Biochemist: The target is an AlpA family phage regulatory protein from Alphaproteobacteria: MSTTNLNISVIEKRMFKETEAASYAGLPVKHFKIACPVQPIQLRQGVLLWDKRDLDLWIDDVKTGTQATTHDAILARL

The starting binder is an antibody Fv, numbered sequentially along each chain: VH: EVQLQESGAELMKPGASVKISCKATGYTFTDYWMEWIKQRPGHSLEWIGEIDPEDGEPYYNEKVKGKVTFTADASSNTAYMQLSSLTSEDSAVYYCARGGSAFEYWGQGTTLTVSS VL: DIELTQSPATLSVTPGDSVSLSCRASQSNTNFAHWYQQKSHESPRLLIKYTSALESGIPSRFSGSGSGTDFTLSINSVETEDFGVYFCQQYYNMRYTFGGGTKLDIK

The predicted pose of the binder on its target:
Amino acid sequence: MSTTNLNISVIEKRMFKETEAASYAGLPVKHFKIACPVQPIQLRQGVLLWDKRDLDLWIDDVKTGTQATTHDAILARL
Amino acid sequence: EVQLQESGAELMKPGASVKISCKATGYTFTDYWMEWIKQRPGHSLEWIGEIDPEDGEPYYNEKVKGKVTFTADASSNTAYMQLSSLTSEDSAVYYCARGGSAFEYWGQGTTLTVSS
Amino acid sequence: DIELTQSPATLSVTPGDSVSLSCRASQSNTNFAHWYQQKSHESPRLLIKYTSALESGIPSRFSGSGSGTDFTLSINSVETEDFGVYFCQQYYNMRYTFGGGTKLDIK
């Protein structure tokens, strides 16, 4: 009987495309598009990425209510 | 290729009702809100509201409350806007647009003329 | 509700001039400005989203900037195909708002 050892090296993703950013925030993409106030980084014309740290700051602000108007709009549509 | 195809121009009398359609192709219809925008001649764009085609839930600009009704048919990938009790103030071009932070895709516009 | 005031209402220029179009929000907020071009008898065309991100296929002579209440669309060396009306837009408090537009006209 053999035991399999699994070594996994995971590199945490820092930059998200829109679908990944929405999933990270726990939102359907169509709600994320309306609700997220985070300025994406333009890698090149037509390519936008969201920084995980910026998303984390936004989520923290939602938890404390500092962006309540946008937060309430998101919640009302979920 | 994303396309929004609106129904043709309408000439209507005051007091009538009209239903404008917007057929979506080239994307998953239920993944995006459908937006409706009014533009009277010589005026700016006016957002009238939106509908989530996934559950049929509409949201209206307060300024058009009672004037418009949004519906969506996911089986035909078509959104509808009905305007009731038409007046000359309803004469405008009506656009549908695919929702998001900004509107990347627009219908060609439906010209509605309400003649007295 | 938020209002977007665009100025000037009309701007007459000669091809080759560089211009800046202003959009001012009635309240300071963290939301972006999006910019559209509308030519005569056409649907609006998205130029810039998220205040400064150029859409695919839009010439690099267009640029956007701003924050808070003040947003600017700049066109470096206007070309004849650029004449038309320009609108800014924000999403705020569960609604989309468009500015009144700036008509870019040939001198």
């Amino acid at each position: 009987m053999s035991t399999t050892n699994l070594n996994i090296s995971v590199i945490e993703k820092r930059m998200f495309k829109e679908t990944e950013a929405a999933s990270y925030a726990g939102l359907p993409v169509k709600h994320f598009k309306i609700a997220c106030p985070v300025q994406p980084i333009q890698l090149r014309q037509g390519v936008l990425l969201w920084d995980k740290r910026d998303l984390d700051l936004w989520i923290d602000d939602v938890k404390t209510g500092t962006q309540a108007t946008t937060h309430d709009a998101i919640l009302a549509r979920l | 290729e994303v396309q929004l195809q609106e129904s043709g121009a309408e000439l209507m009398k005051p007091g009538a009702s009209v239903k404008i359609s917007c057929k979506a192709t080239g994307y998953t219809f239920t993944d995006y809100w459908m937006e409706w925008i009014k533009q009277r001649p010589g005026h700016s764009l006016e957002w009238i509201g939106e509908i989530d085609p996934e559950d049929g839930e509409p949201y209206y600009n307060e300024k058009v409350k009672g004037k418009v009704t949004f519906t969506a048919d996911a089986s035909s990938n078509t959104a509808y806007m009905q305007l009731s009790s038409l007046t000359s103030e309803d004469s405008a071009v009506y656009y549908c647009a695919r929702g998001g932070s900004a509107f990347e895709y627009w219908g060609q516009g439906t010209t509605l003329t309400v003649s007295s | 509700d938020i209002e977007l005031t665009q100025s000037p209402a009309t701007l007459s220029v000669t091809p080759g001039d560089s211009v800046s179009l202003s959009c001012r929000a009635s309240q300071s907020n963290t939301n972006f400005a999006h910019w559209y071009q509308q030519k005569s008898h056409e649907s609006p065309r998205l130029l810039i989203k998220y205040t400064s991100a150029l859409e695919s296929g839009i010439p690099s002579r267009f640029s956007g900037s701003g924050s808070g209440t003040d947003f600017t669309l700049s066109i470096n060396s206007v070309e004849t195909e650029d004449f038309g009306v320009y609108f800014c837009q924000q999403y705020y408090n569960m609604r989309y708002t468009f500015g009144g537009g700036t008509k870019l006209d040939i001198k």

Where do they meet?

Structural biologist: The site spans a helical patch around target Lys30, Lys33 and Ile34, and a loop and strand surface between Pro37 and Trp50. VH faces the lysines, while VL covers the loops and strands. The structures are modelled, and every statement about binding is a prediction drawn from them, with nothing measured.

Biochemist: What does the first trial, VH Gly100Met in CDR-H3, do?

Structural biologist: It scores below the starting design, which remains the running best. Gly100 just grazes target Lys33 and Ile34, and the methionine variant has no reliable placement on the target. There may be little room for a side chain, or the loop may need glycine's backbone freedom.

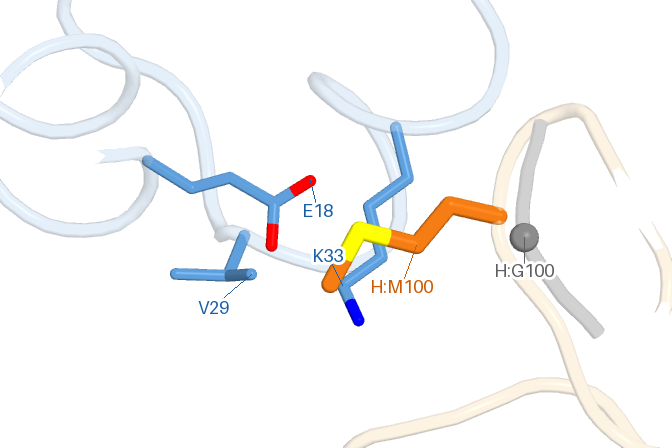
VH Gly100Met overlaid on the earlier pose, with the old residue gray, the new one orange and target Glu18, Val29 and Lys33 blue. Throughout, dashed lines are the polar contacts of just the one model drawn; a bond that most other predictions lack is treated as absent in the text.

Biochemist: And VL Glu55Leu, in CDR-L2?

Structural biologist: The predicted effect is negative. Glu55 has a backbone hydrogen bond with target Gln45, and the variant's pose is uncertain. A backbone bond doesn't readily explain a side-chain preference, though leucine may be a poor match for polar surroundings.

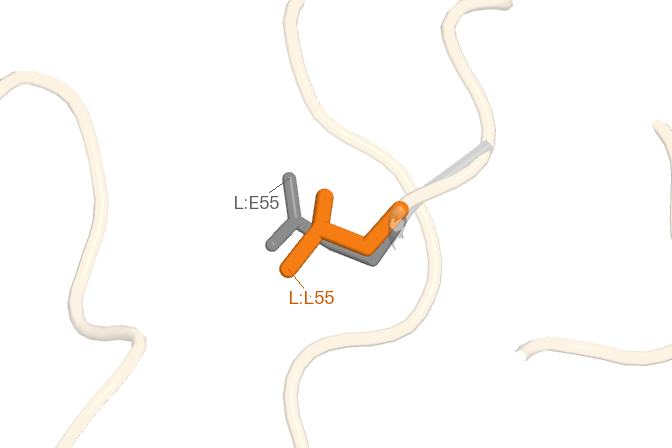
VL Glu55Leu overlaid on the earlier pose, with no target residue close enough to draw.

Biochemist: How does VH Tyr59Lys, in CDR-H2, fare?

Structural biologist: It scores above the starting design and becomes the running best. Tyr59 brushes target Arg77, whereas lysine has no lasting contact. Arg77 also loses its salt bridge with VH Glu50 and its packing with VH Trp33, and VL Met94 comes away from target Ala73. These losses don't explain the gain.

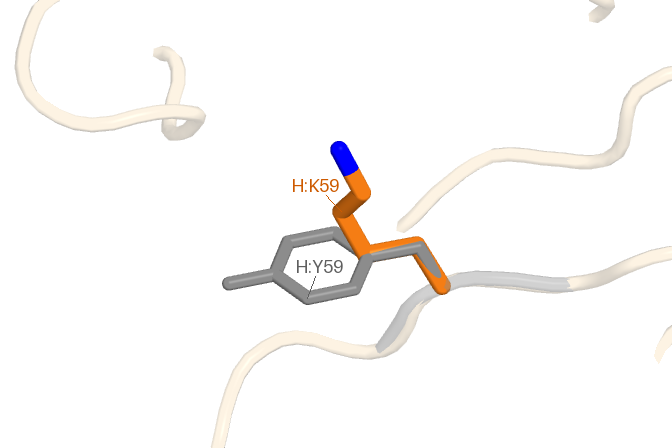
VH Tyr59Lys, with the old binder overlaid on the new pose and no target residue close enough to draw.

Biochemist: What about VL Tyr50Val, in CDR-L2?

Structural biologist: That variant is predicted to bind far more weakly than the running best. Tyr50 lies against target Pro40, Leu48 and Trp50 and has a backbone hydrogen bond with Gln39. With valine, no dependable pose emerges. A short, branched side chain probably cannot cover the hydrophobic patch that the ring spans.

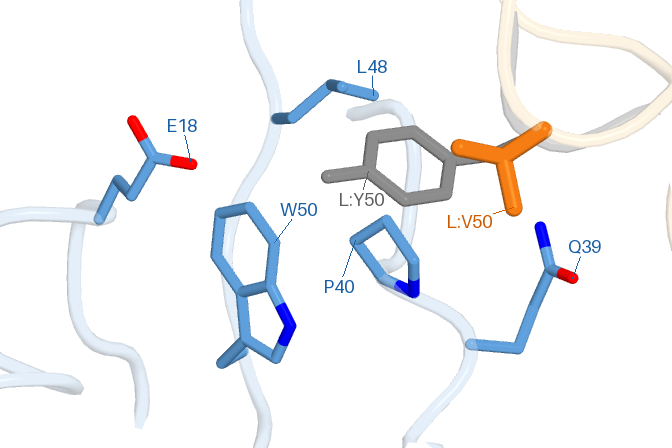
VL Tyr50Val overlaid on the earlier pose, near target Gln39, Pro40, Leu48 and Trp50.

Biochemist: What happens with VH Gly100Arg?

Structural biologist: It scores far below the running best. Glycine's light contact with target Lys33 and Ile34 gives way to an uncertain pose. Arginine may crowd this spot, and it brings positive charge toward a surface already bearing lysines.

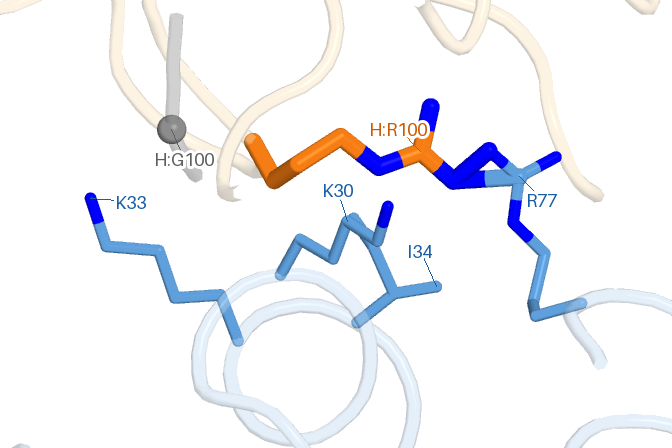
VH Gly100Arg with target Lys30, Lys33, Ile34 and Arg77.

Biochemist: And VL Leu54Asn, in CDR-L2?

Structural biologist: It is predicted to bind more weakly. Leu54 rests against target Gln45 and has a backbone hydrogen bond with Gln42. The variant can't be placed with confidence, but the more polar asparagine may fail to reproduce leucine's packing.

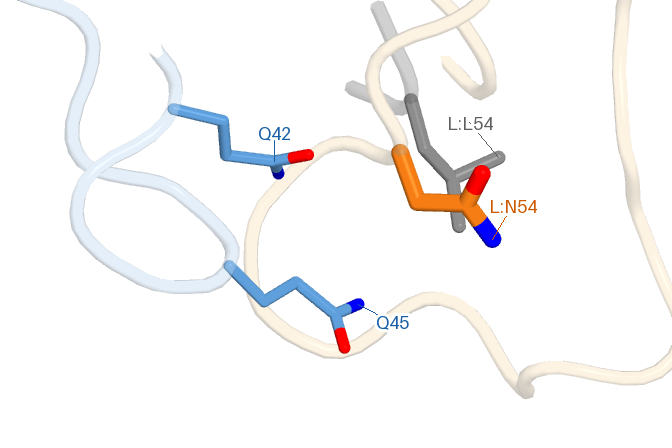
VL Leu54Asn with target Gln42 and Gln45.

Biochemist: What about its neighbour, VL Ala53Thr?

Structural biologist: The predicted effect is strongly negative. In the running best, Ala53 lightly touches target Gln42 and Leu48, while threonine leaves the pose unresolved. Its branch close to the backbone may be awkward where a methyl group fits.

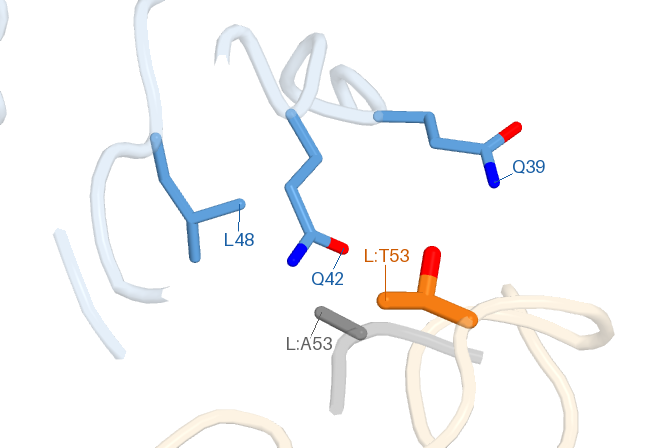
VL Ala53Thr with target Gln39, Gln42 and Leu48.

Biochemist: How does VH Asp52Leu, in CDR-H2, compare?

Structural biologist: It scores far below the running best. Asp52 forms a salt bridge with target Lys30, and the variant has no trustworthy pose. Leucine has a similar branched shape but no charge, which suggests that the carboxylate is what matters.

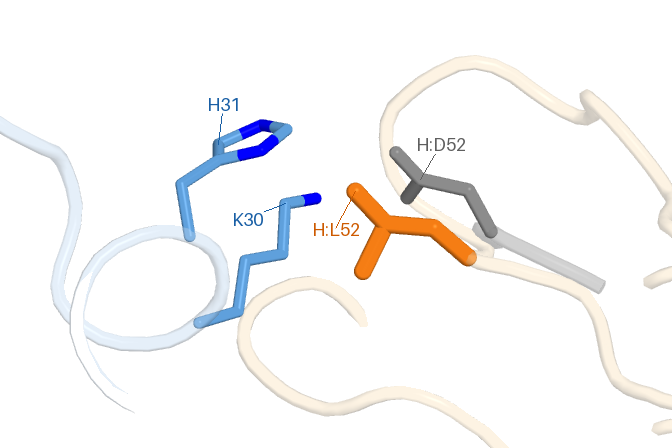
VH Asp52Leu overlaid on the earlier pose, near target Lys30 and His31.

Biochemist: What does VH Gly100Trp do?

Structural biologist: It is predicted to bind much more weakly. Glycine skims target Lys33 and Ile34, and with tryptophan the arrangement is uncertain. Since tryptophan is uncharged, repulsion can't be the whole story at this position. Crowding or a disturbed loop would fit methionine, arginine and tryptophan alike.

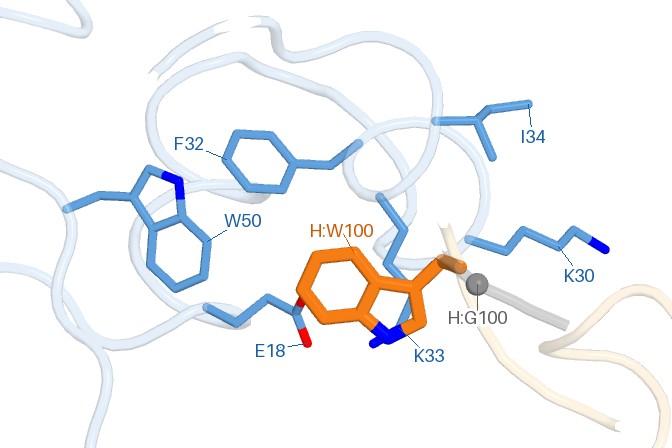
VH Gly100Trp overlaid on the earlier pose, with target residues including Lys30, Lys33 and Ile34.

Biochemist: And VH Asp31Leu, in CDR-H1?

Structural biologist: The predicted effect is large and negative. Asp31 has only a glancing contact with target Lys30, and the variant lacks a reliable pose. That contact hardly explains the size of the drop, although an acid can attract a lysine without forming a salt bridge.

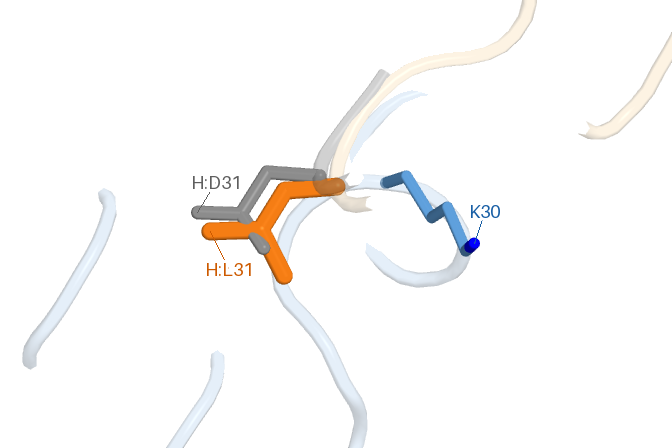
VH Asp31Leu overlaid on the earlier pose, near target Lys30.

Biochemist: What about VH Ser101Leu, in CDR-H3?

Structural biologist: It scores far above the running best and is carried forward with VH Tyr59Lys. Serine only brushes target Lys33, whereas leucine packs against it, and VH Tyr32 stops doing so. Lysine has a hydrocarbon stem beneath its charged tip, and leucine plausibly gives that stem a better nonpolar partner.

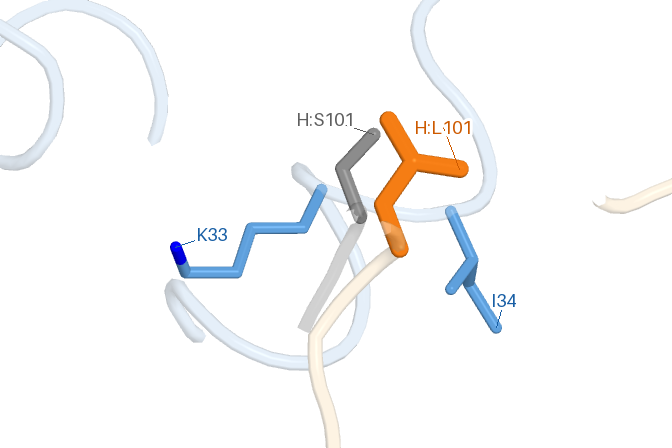
VH Ser101Leu with target Lys33 and Ile34.

Biochemist: How does VL Thr30Ile, in CDR-L1, fare?

Structural biologist: It is predicted to bind far more weakly than the new running best. There, VL Thr30 sits against target Asp72, but the isoleucine variant has no clear placement. Threonine's small size and hydroxyl may suit an acidic neighbour better than a larger hydrocarbon does.

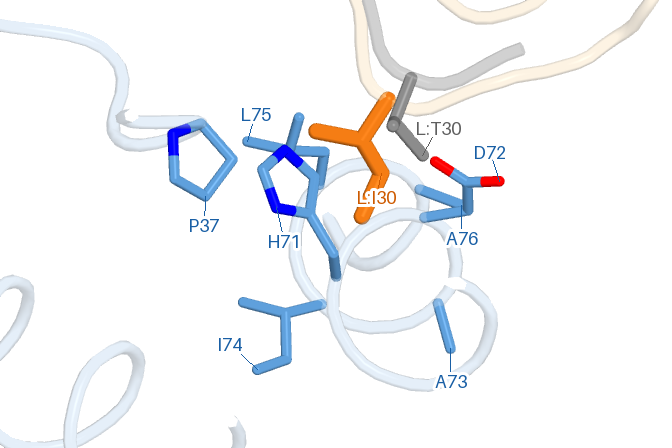
VL Thr30Ile overlaid on the earlier pose, near target Pro37 and His71 through Ala76.

Biochemist: What happens with VH Tyr32Asn, in CDR-H1?

Structural biologist: The predicted effect is about neutral, so the running best keeps tyrosine. Both residues make only slight contact with target Lys30 and Lys33. With VH Leu101 now lying against Lys33, the ring seems dispensable.

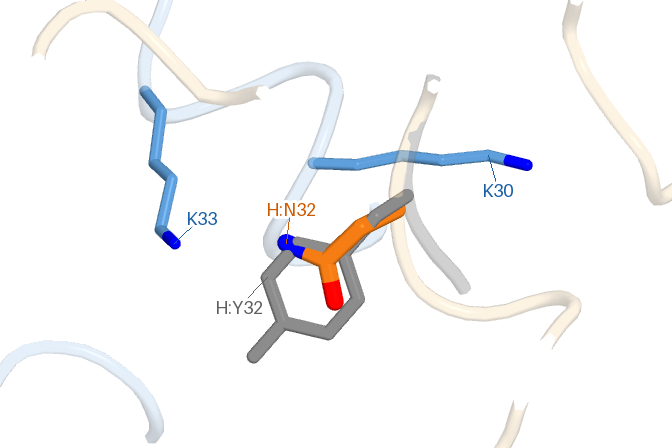
VH Tyr32Asn with target Lys30 and Lys33.

Biochemist: And VH Tyr32Asp?

Structural biologist: That variant is predicted to bind more tightly and becomes the running best. Where tyrosine grazes the two target lysines, aspartate forms a salt bridge with Lys33. Asparagine is nearly the same size and brings no gain, so the negative charge is the likely cause.

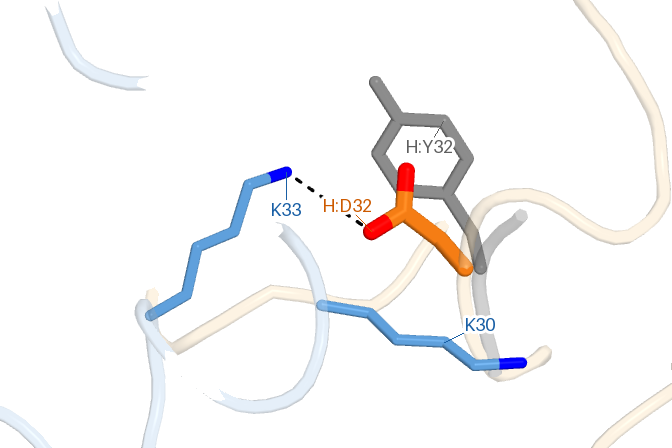
VH Tyr32Asp with target Lys30 and Lys33.

Biochemist: What does VH Gly100Asp do?

Structural biologist: It scores far below the running best. Glycine now just touches target Lys33, and aspartate leaves the pose in doubt. Even a charge complementary to lysine fares badly, which supports the idea that this position needs glycine's small size or flexibility.

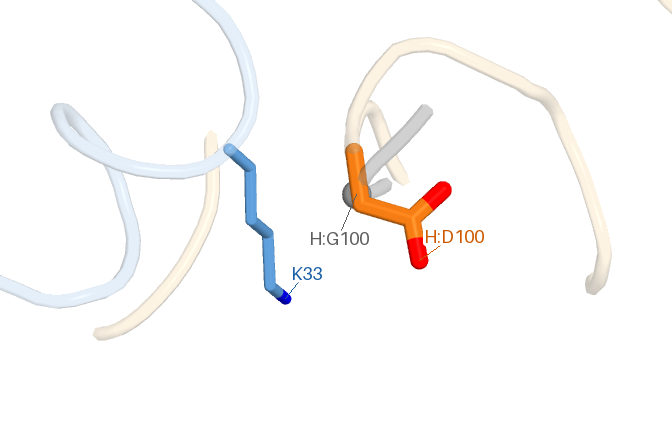
VH Gly100Asp with target Lys33.

Biochemist: How about VL Tyr50Leu?

Structural biologist: The predicted effect is strongly negative. Tyrosine covers target Pro40, Leu48 and Trp50, while leucine yields no convincing pose. Leucine is larger than valine and also hydrophobic, so this patch seems to favor something more specific, perhaps tyrosine's flat ring or its reach.

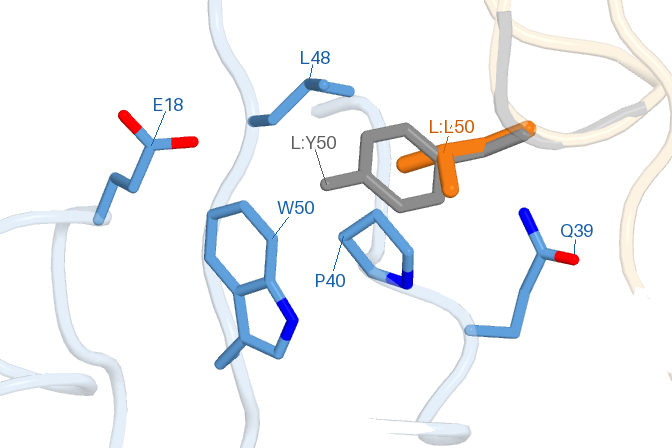
VL Tyr50Leu overlaid on the earlier pose, near target Gln39, Pro40, Leu48 and Trp50.

Biochemist: Which design is best overall?

Structural biologist: The one carrying VH Tyr32Asp + Tyr59Lys + Ser101Leu, which scores far above the start and has a confidently modelled interface. Its sequence is: VH: EVQLQESGAELMKPGASVKISCKATGYTFTDDWMEWIKQRPGHSLEWIGEIDPEDGEPKYNEKVKGKVTFTADASSNTAYMQLSSLTSEDSAVYYCARGGLAFEYWGQGTTLTVSS VL: DIELTQSPATLSVTPGDSVSLSCRASQSNTNFAHWYQQKSHESPRLLIKYTSALESGIPSRFSGSGSGTDFTLSINSVETEDFGVYFCQQYYNMRYTFGGGTKLDIK

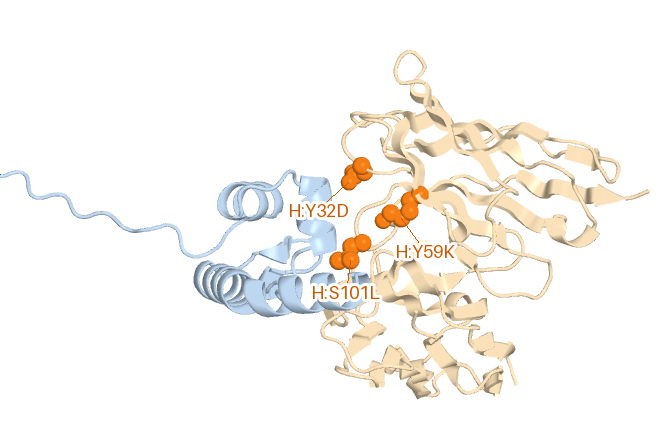
The whole final complex, with the target pale blue, the binder pale orange and the side chains from VH Tyr32Asp + Tyr59Lys + Ser101Leu as orange spheres.

Biochemist: So what does this target want from a binder?

Structural biologist: The predictions favor both charge pairing and packing at the target's lysines. Lys30 pairs with the acids VH Asp52 and Glu54 and has a backbone hydrogen bond with VH Thr30. Lys33 takes an acid at VH 32 and a nonpolar side chain at VH 101. Aromatic residues supply much of the remaining packing: VH Trp33 and VL Tyr91 meet target Ile34, VL Phe32 covers target Pro37 through Gln39, and VL Tyr50 covers target Pro40, Leu48 and Trp50. Of those rings, only Tyr50 is tested by edits.

The predictions also favor keeping VL Ala53 small, VL Leu54 nonpolar, and VL Thr30 and Glu55 polar. They prefer lysine to tyrosine at VH 59, for reasons the contacts don't reveal. They argue against adding a side chain at VH Gly100, trading the acids at VH 31 or 52 for hydrophobic residues, or replacing VL Tyr50 with an aliphatic one.